# Editing a nanobody against a Parcubacteria nucleotidyltransferase domain

The target was a polymerase beta nucleotidyltransferase domain-containing protein from the Parcubacteria group.

Target sequence: MEITDKIKNISDKIVAEYKPEKIILFGSFAWGNPTKDSDIDLLVVKKSDKSPFDRVRDVYRIIFSMGGAIDILVYTPEQIERRKKINDPFILKIINEGKLLYAR

Starting nanobody, numbered sequentially rather than by an antibody scheme: QVQLVESGGGSVQPGGSLRLSCVVSGYNVRNNENGWFRQVPGKGLEWVSGIRQSLGKKYYADSVKGRFTISQDNAKNTVYLQMNSLKPEDTAMYYCAAFVLYPTSEALRAYWGKGTQVTVSS

Folding the sequences together gives this model.
């Protein structure tokens, strides 16, 4: 299976079972030079009142059968706006240079 | 830098018991969610159990409820998984995980150990 197909399958499963607002691919598969050992890095944006721990755990429960080299961050839209307001270079790089895989 | 080192794996007969340990450095176990995952060769990673001691909460997958107990020792910065009534289906590489909240960035990151093998066979 091509890595592009795997990334799409992961995104589709998160969309179907978690119903996020957005999924953005970042890291080496979006803007770098990926290797066989590179993690698939995903930012999932989800409206939620759950704790950061519960959000990340819920996504890992959905994708755990799809392999172990997947790194997940789960932010709410409010967190994204707070990070943008303070010019967080990490979040700005993801939203400006990442690959949008899904948007509601 | 966060490091997790698992130990306590081994071979055991069905019905037996093992206790896994995960020694953590680079953060305090009491301030984060810690957990156990497992992987059967050729299968995906399965979540097993989690603990968030600051909230007094412990979690278990349905497949291990009543047989496995997660705990931690904050003084030793160590997370444990007591596994009783082991079945051949529990055979897997067991990984310790930490979910670390970085308050300044609001990022929650997952860190993984290298795993310890558990084999249940007659």
């Amino acid at each position: 299976m091509e890595i592009t197909d795997k990334i799409k399958n992961i995104s589709d499963k998160i969309v179907a079972e978690y119903k996020p607002e957005k999924i953005i691919l970042f890291g080496s598969f979006a803007w770098g030079n990926p290797t066989k050992d590179s993690d698939i890095d995903l930012l999932v944006v989800k409206k939620s009142d759950k704790s950061p721990f519960d959000r990340v755990r819920d996504v890992y429960r959905i994708i755990f059968s799809m392999g172990g080299a997947i790194d997940i961050l789960v932010y709410t839209p409010e967190q994204i706006e707070r990070r943008k307001k303070i010019n967080d270079p990490f979040i700005l790089k993801i939203i400006n240079e990442g690959k949008l895989l899904y948007a509601r | 830098q966060v490091q997790l080192v698992e130990s306590g794996g081994g071979s055991v007969q069905p019905g037996g018991s093992l206790r896994l340990s995960c020694v953590v450095s680079g953060y305090n176990v009491r301030n984060n969610e810690n957990g156990w995952f497992r992987q059967v060769p050729g299968k995906g990673l399965e979540w097993v159990s989690g603990i968030r001691q600051s909230l007094g909460k412990k979690y278990y997958a349905d497949s291990v409820k009543g047989r496995f107990t997660i705990s931690q020792d904050n003084a030793k910065n160590t997370v444990y998984l007591q596994m009783n009534s082991l079945k051949p289906e529990d055979t897997a590489m067991y990984y310790c995980a930490a979910f670390v909240l970085y308050p300044t960035s609001e990022a929650l990151r997952a860190y993984w150990g290298k795993g310890t093998q558990v084999t249940v066979s007659s």

Every structure and binding outcome described here came from computation, and none from experiment.

## The CDR loops along target Phe53 and Tyr75

Variant 1 paired Y59W in CDR2 with A107I in CDR3, which in the prediction left the binder about as sticky toward the target as before. Binder Tyr59 had made no steady contact, and Ala107 had only grazed target Tyr75. The variant could not be placed with confidence, so any contacts of the larger side chains were unknown. The starting design remained the current lead.

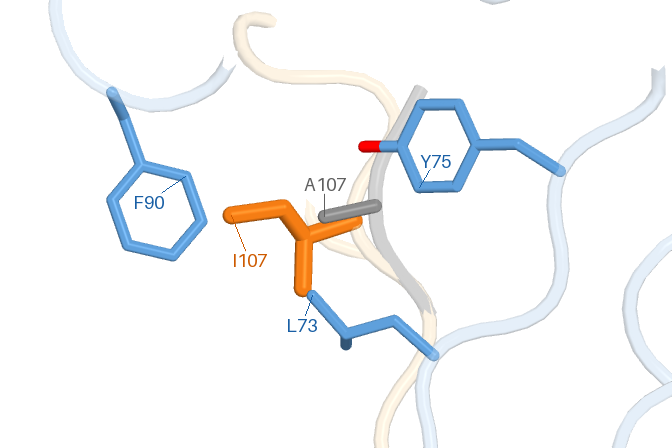
The A107I edit, with the old side chain in gray, the new one in orange, and target Leu73, Tyr75 and Phe90 in blue. Only one of the repeated predictions is pictured each time, with dashes for its possible hydrogen bonds; the text counts only contacts that most of the models share.

Variant 2, F99Y with E106Q in CDR3, was dropped as a worse predicted binder. Binder Phe99 had rested against target Phe53, Val56 and Tyr60, while Glu106 had formed salt bridges with target Arg82 and Arg83 and a hydrogen bond with Gln79. No reliable pose emerged. Adding a hydroxyl at a hydrophobic patch or removing the charge facing the arginines could each have been costly.

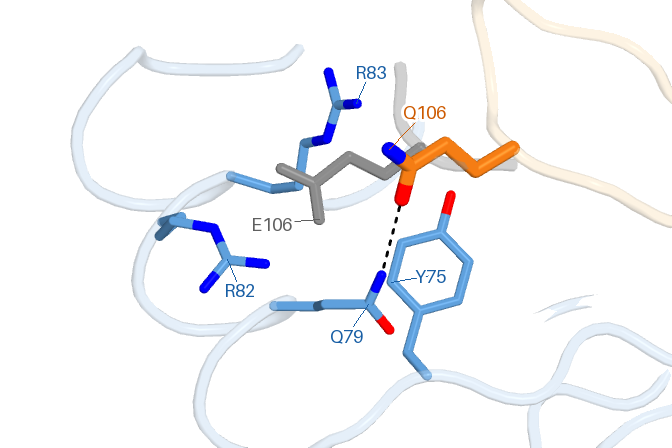
The E106Q edit beside target Tyr75, Gln79, Arg82 and Arg83.

Under R52W, variant 3, the interface was predicted to become weaker. Binder Arg52 in CDR2 had lain against target Phe53. A rigid indole may have fitted there less well than flexible arginine, but the new pose was too uncertain to tell.

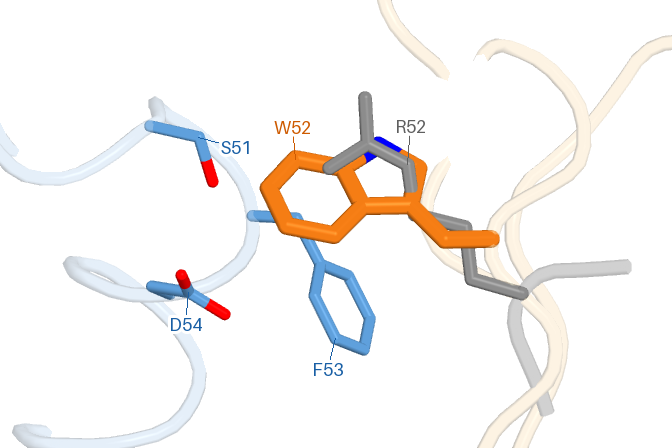
The R52W edit near target Ser51, Phe53 and Asp54.

By the model's reckoning, variant 4, E33Y with F99V, was a weaker binder than the current lead. Binder Glu33 in CDR1 had touched target Phe53 and formed a salt bridge with Arg57. Tyrosine could not supply that charge, and valine offered the target's hydrophobic patch less surface than Phe99. Without a dependable pose, either explanation remained an inference.

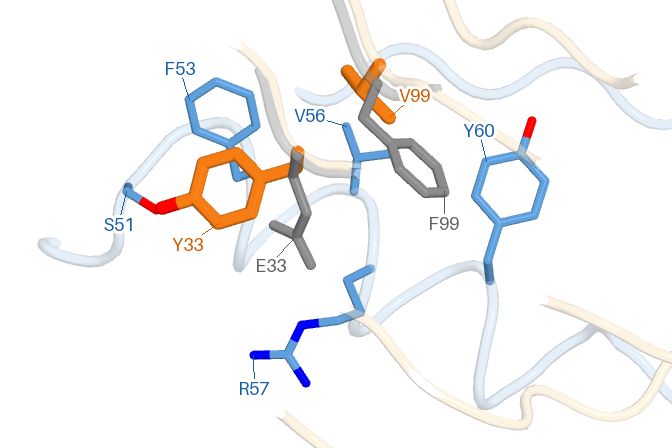
The F99V and E33Y edits laid onto the earlier design's pose, with target Ser51, Phe53, Val56, Arg57 and Tyr60.

## CDR3 at the target strand and neighboring helices

Variant 5 combined A107N and L108V, which rendered the modelled binder stickier toward the target. Where alanine had barely reached, binder Asn107 packed against target Leu73 and Tyr75 and hydrogen-bonded to Tyr75. Binder Val108 kept leucine's contacts with target Pro52, Phe53 and Val56. Hydrogen bonds from the binder's Ser105 backbone to target Arg83 and from its Glu106 side chain to target Gln79 were lost. Closer contact with the strand plausibly outweighed those losses, although neither edit was tested alone. Both were carried forward.

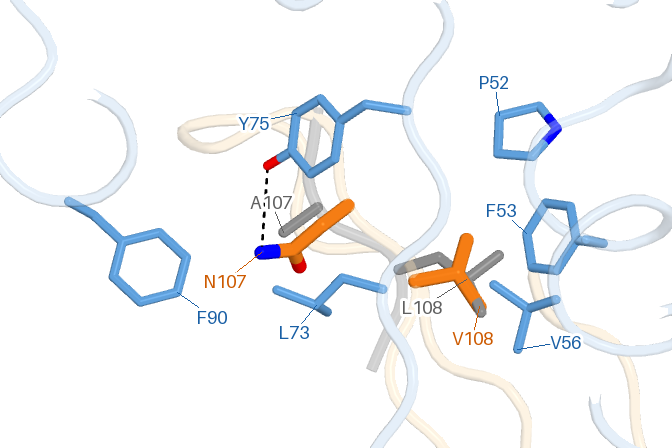
The L108V and A107N edits among target Pro52, Phe53, Val56, Leu73, Tyr75 and Phe90.

Variant 6, E106L, was a drop, computed to bind worse than the current lead. Binder Glu106 had held salt bridges to target Arg82 and Arg83 and a backbone hydrogen bond to Gln79, whereas leucine merely brushed target Pro52 and Gln79. Binder Asn107 also lost its hydrogen bond to target Tyr75. This single edit suggested that the basic patch favored an acidic partner.

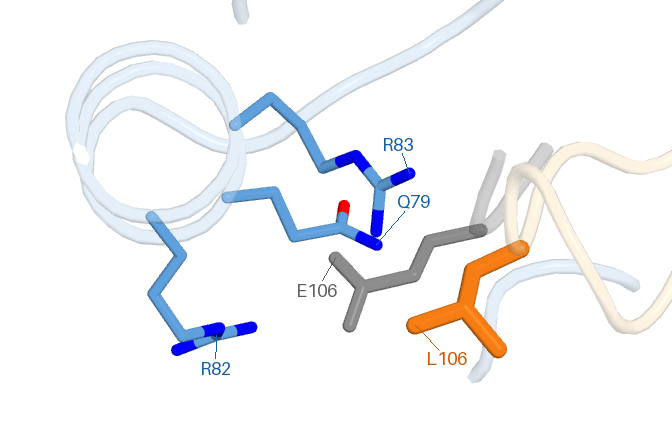
The E106L edit facing target Gln79, Arg82 and Arg83.

Under S105Y and N107K, variant 7, the predicted interface became neither stronger nor weaker. Binder Tyr105 kept serine's backbone hydrogen bond to target Tyr75, an interaction that needs no particular side chain. Binder Lys107 still lay against target Leu73 and Tyr75 but lacked asparagine's hydrogen bond, so packing may have mattered more there than the bond. Neither edit was kept.

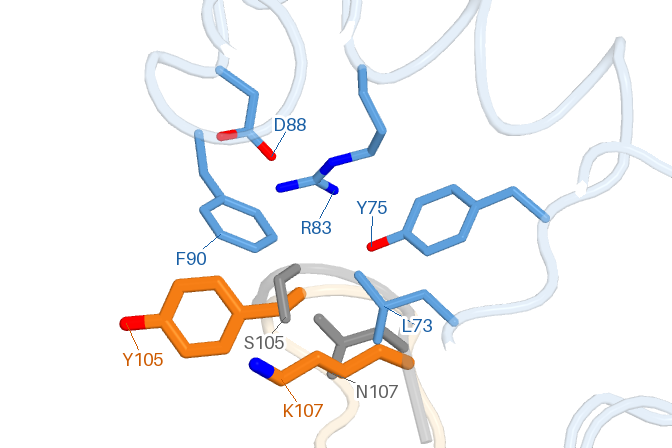
The N107K and S105Y edits with target Leu73, Tyr75, Arg83, Asp88 and Phe90.

## Charged patches and the interface rim

By the model's reckoning, variant 8, E33R with S105Q, bound more strongly than the current lead, and it took over. Binder Glu33 had formed a salt bridge with target Arg57 but also sat near the like-charged Asp54. Arg33 kept only the packing against target Phe53. Binder Gln105 preserved the backbone bond to target Tyr75, and framework Trp47 lost contact with target Arg61. Relief of repulsion from Asp54 was a plausible cause, though the edits were not separated.

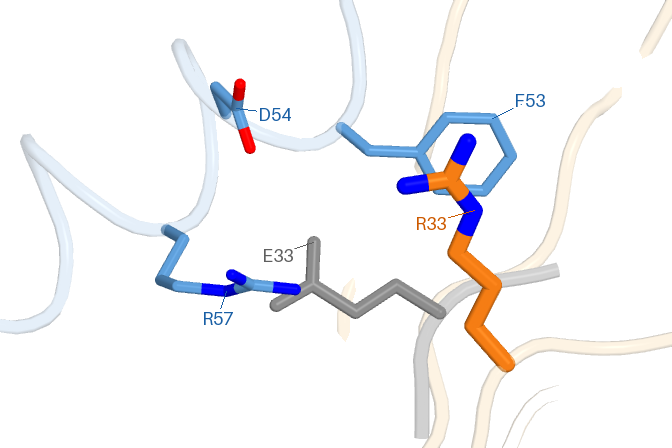
The E33R edit beside target Phe53, Asp54 and Arg57.

Variant 9 introduced R33L and T104D, which made the binder far less sticky in the prediction. Binder Arg33 had leaned on target Phe53, and the Thr104 backbone had hydrogen-bonded to target Arg83. An aspartate near that arginine might have seemed attractive, but the variant had no trustworthy pose, and the loss could not be assigned to either edit.

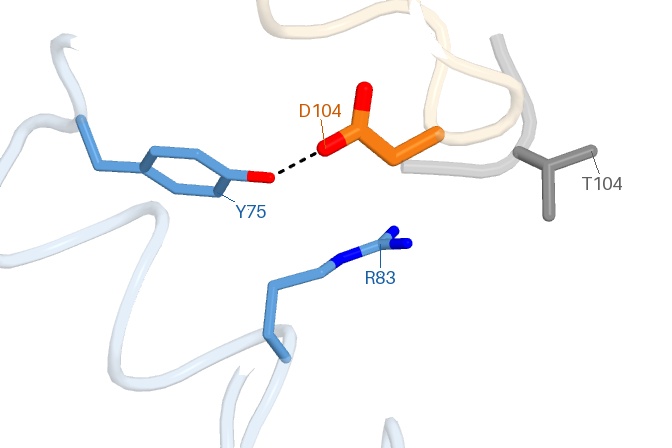
The T104D edit near target Tyr75 and Arg83.

Variant 10, V29F in CDR1 with L55S in CDR2, was a keeper, predicted to bind better. Neither binder position touched the target steadily before or after, so contacts did not explain the gain. Both edits joined the current lead.

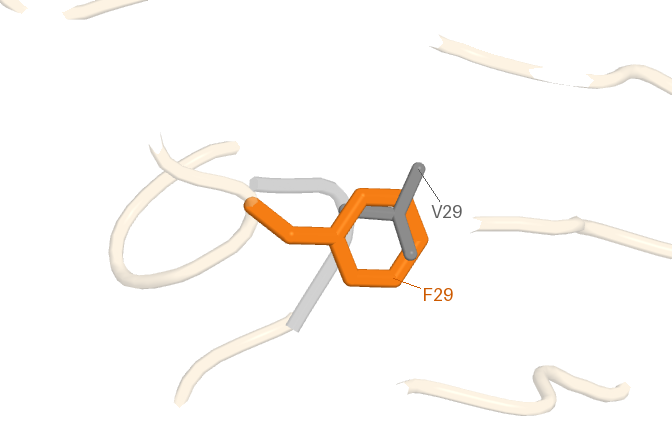
The V29F edit, with no target residue close enough to be drawn.

## CDR3 and the target helix around Phe53 and Val56

Under F99Y alone, variant 11, the interface was expected to become far weaker. In the current lead, binder Phe99 sat against target Phe53, Val56 and Arg57, and tyrosine kept those same neighbors. The contacts therefore did not reveal the cause. One possibility was that the added hydroxyl gave up water without finding a hydrogen-bond partner, which would also fit variant 2.

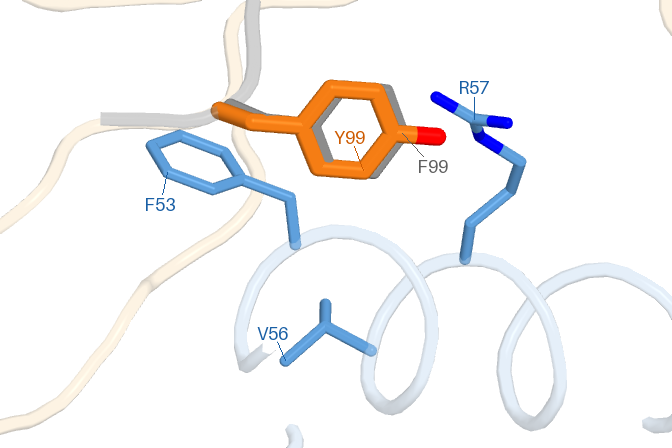
The F99Y edit against target Phe53, Val56 and Arg57.

The model rated variant 12, N107Y with V108Y, a much weaker binder than the current lead. Binder Tyr107 spread across target Leu73, Tyr75 and Phe90 but lost asparagine's hydrogen bond, while Tyr108 kept target Pro52 and Phe53 and lost Val56. Binder Arg109 shifted its packing from target Leu73 to Asp71. The adjacent rings may have been too bulky for the loop to seat closely.

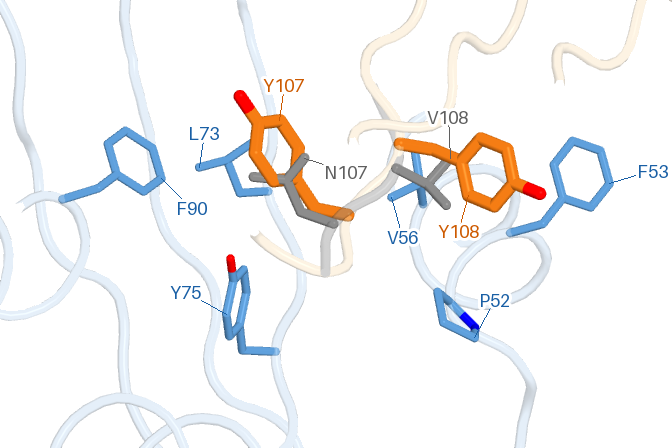
The V108Y and N107Y edits among target Pro52, Phe53, Val56, Leu73, Tyr75 and Phe90.

Variant 13 carried N31I and F99V, which left the modelled binder far less sticky. Binder Asn31 had only skimmed target Phe53, whereas Phe99 had covered Phe53, Val56 and Arg57. The new pose was unresolved. Loss of the ring seemed the likelier cause, echoing variant 4, but F99V was never tried alone.

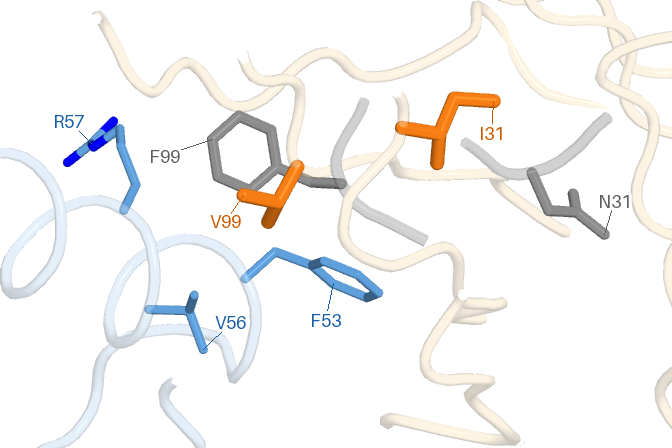
The F99V and N31I edits near target Phe53, Val56 and Arg57.

Variant 14, L101S with V108W, was discarded, its predicted binding far worse. Binder Leu101 had contacted target Phe53, and Val108 had nestled against Pro52, Phe53 and Val56. No convincing placement was found. Serine may have removed useful hydrophobic surface, and tryptophan may have crowded a site suited to something smaller.

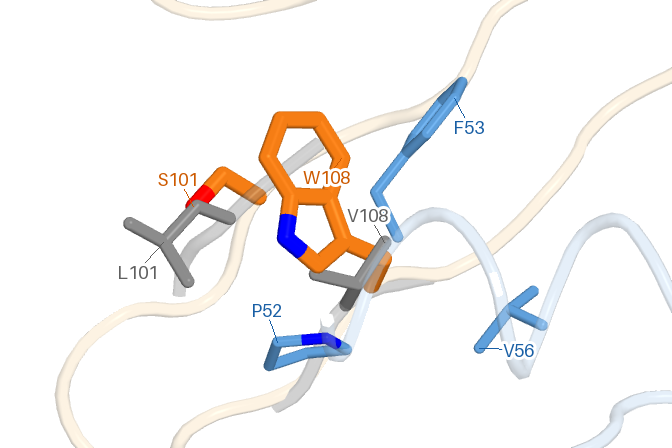
The V108W and L101S edits beside target Pro52, Phe53 and Val56.

Under R33G and F99L, variant 15, the computed interface became much weaker. Binder Gly33 lost arginine's contact with target Phe53, and Leu99 reached Phe53 but no longer Val56 or Arg57. A new contact between framework Gln39 and target Ser65 did not compensate. Both edits thinned the coverage of the target helix, a likely reason for the decline.

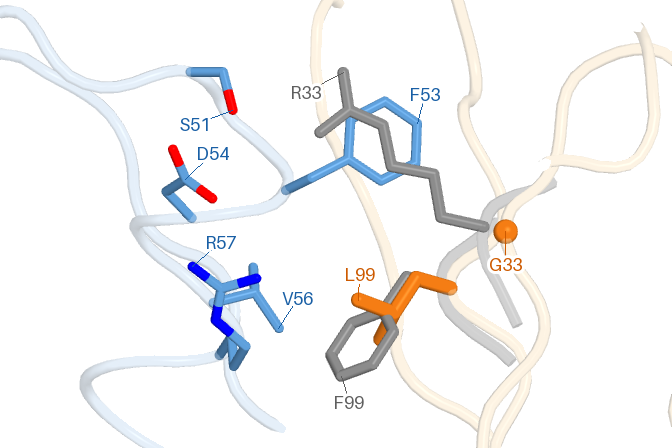
The F99L and R33G edits with target Ser51, Phe53, Asp54, Val56 and Arg57.

By the model's reckoning, variant 16, Y102N, was a stronger binder than the current lead, and the edit was kept. Neither tyrosine nor asparagine at this CDR3 position made a lasting target contact. The cause might have been a change in loop shape, but the contacts offered no explanation.

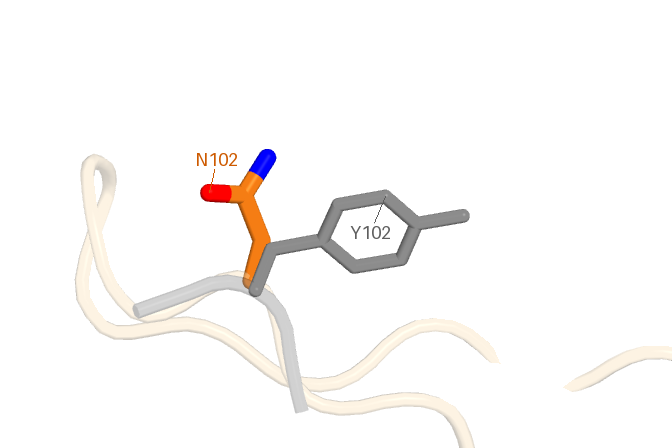
The Y102N edit, with no target residue near enough to be drawn.

## The whole interface

Variant 16 was the best design overall, carrying V29F, E33R, L55S, Y102N, S105Q, A107N and L108V. It was predicted to bind far better than the starting nanobody, and its interface was modelled with confidence.

Final sequence: QVQLVESGGGSVQPGGSLRLSCVVSGYNFRNNRNGWFRQVPGKGLEWVSGIRQSSGKKYYADSVKGRFTISQDNAKNTVYLQMNSLKPEDTAMYYCAAFVLNPTQENVRAYWGKGTQVTVSS

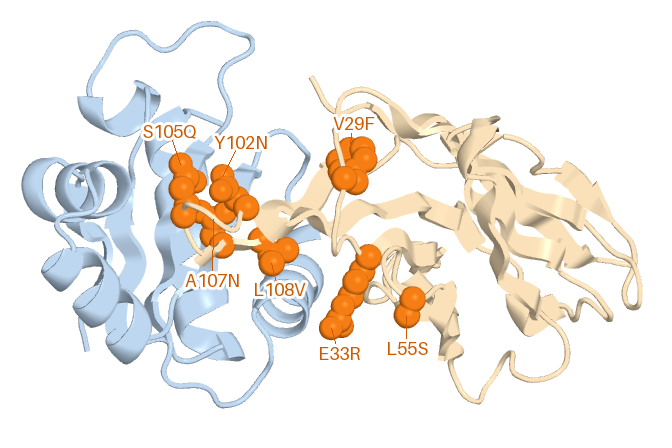
The final complex, with the target in pale blue, the binder in pale orange, and side chains that differ from the start as orange spheres.

The predictions favored closely fitted hydrophobic coverage of the target helix around Phe53 and Val56. Phenylalanine was preferred at binder position 99: every variant replacing it fared worse, including the isolated change to tyrosine. A compact aliphatic residue suited position 108, where aromatic replacements appeared only in paired edits with large losses. Binder Arg33 also lay against target Phe53, without placing a negative charge beside Asp54.

At target Arg82 and Arg83, the predictions favored an acidic side chain at binder position 106. Along the target strand, binder Asn107 met Leu73 and Tyr75, and Arg109 paired with Asp71. Binder positions 104 and 105 bonded through their backbones, and 105 accepted varied side chains. Binder Phe37 touched target Arg57, while Leu45, Tyr95, Ala110 and Trp112 together covered target Tyr60 and Phe64, though none of these positions was varied.

Overall, the predictions favored keeping Phe99 and Glu106 and avoiding tryptophan at 52 or bulky rings at 108. They also favored some edits to loop residues with no steady target contact, so such positions were worth exploring too.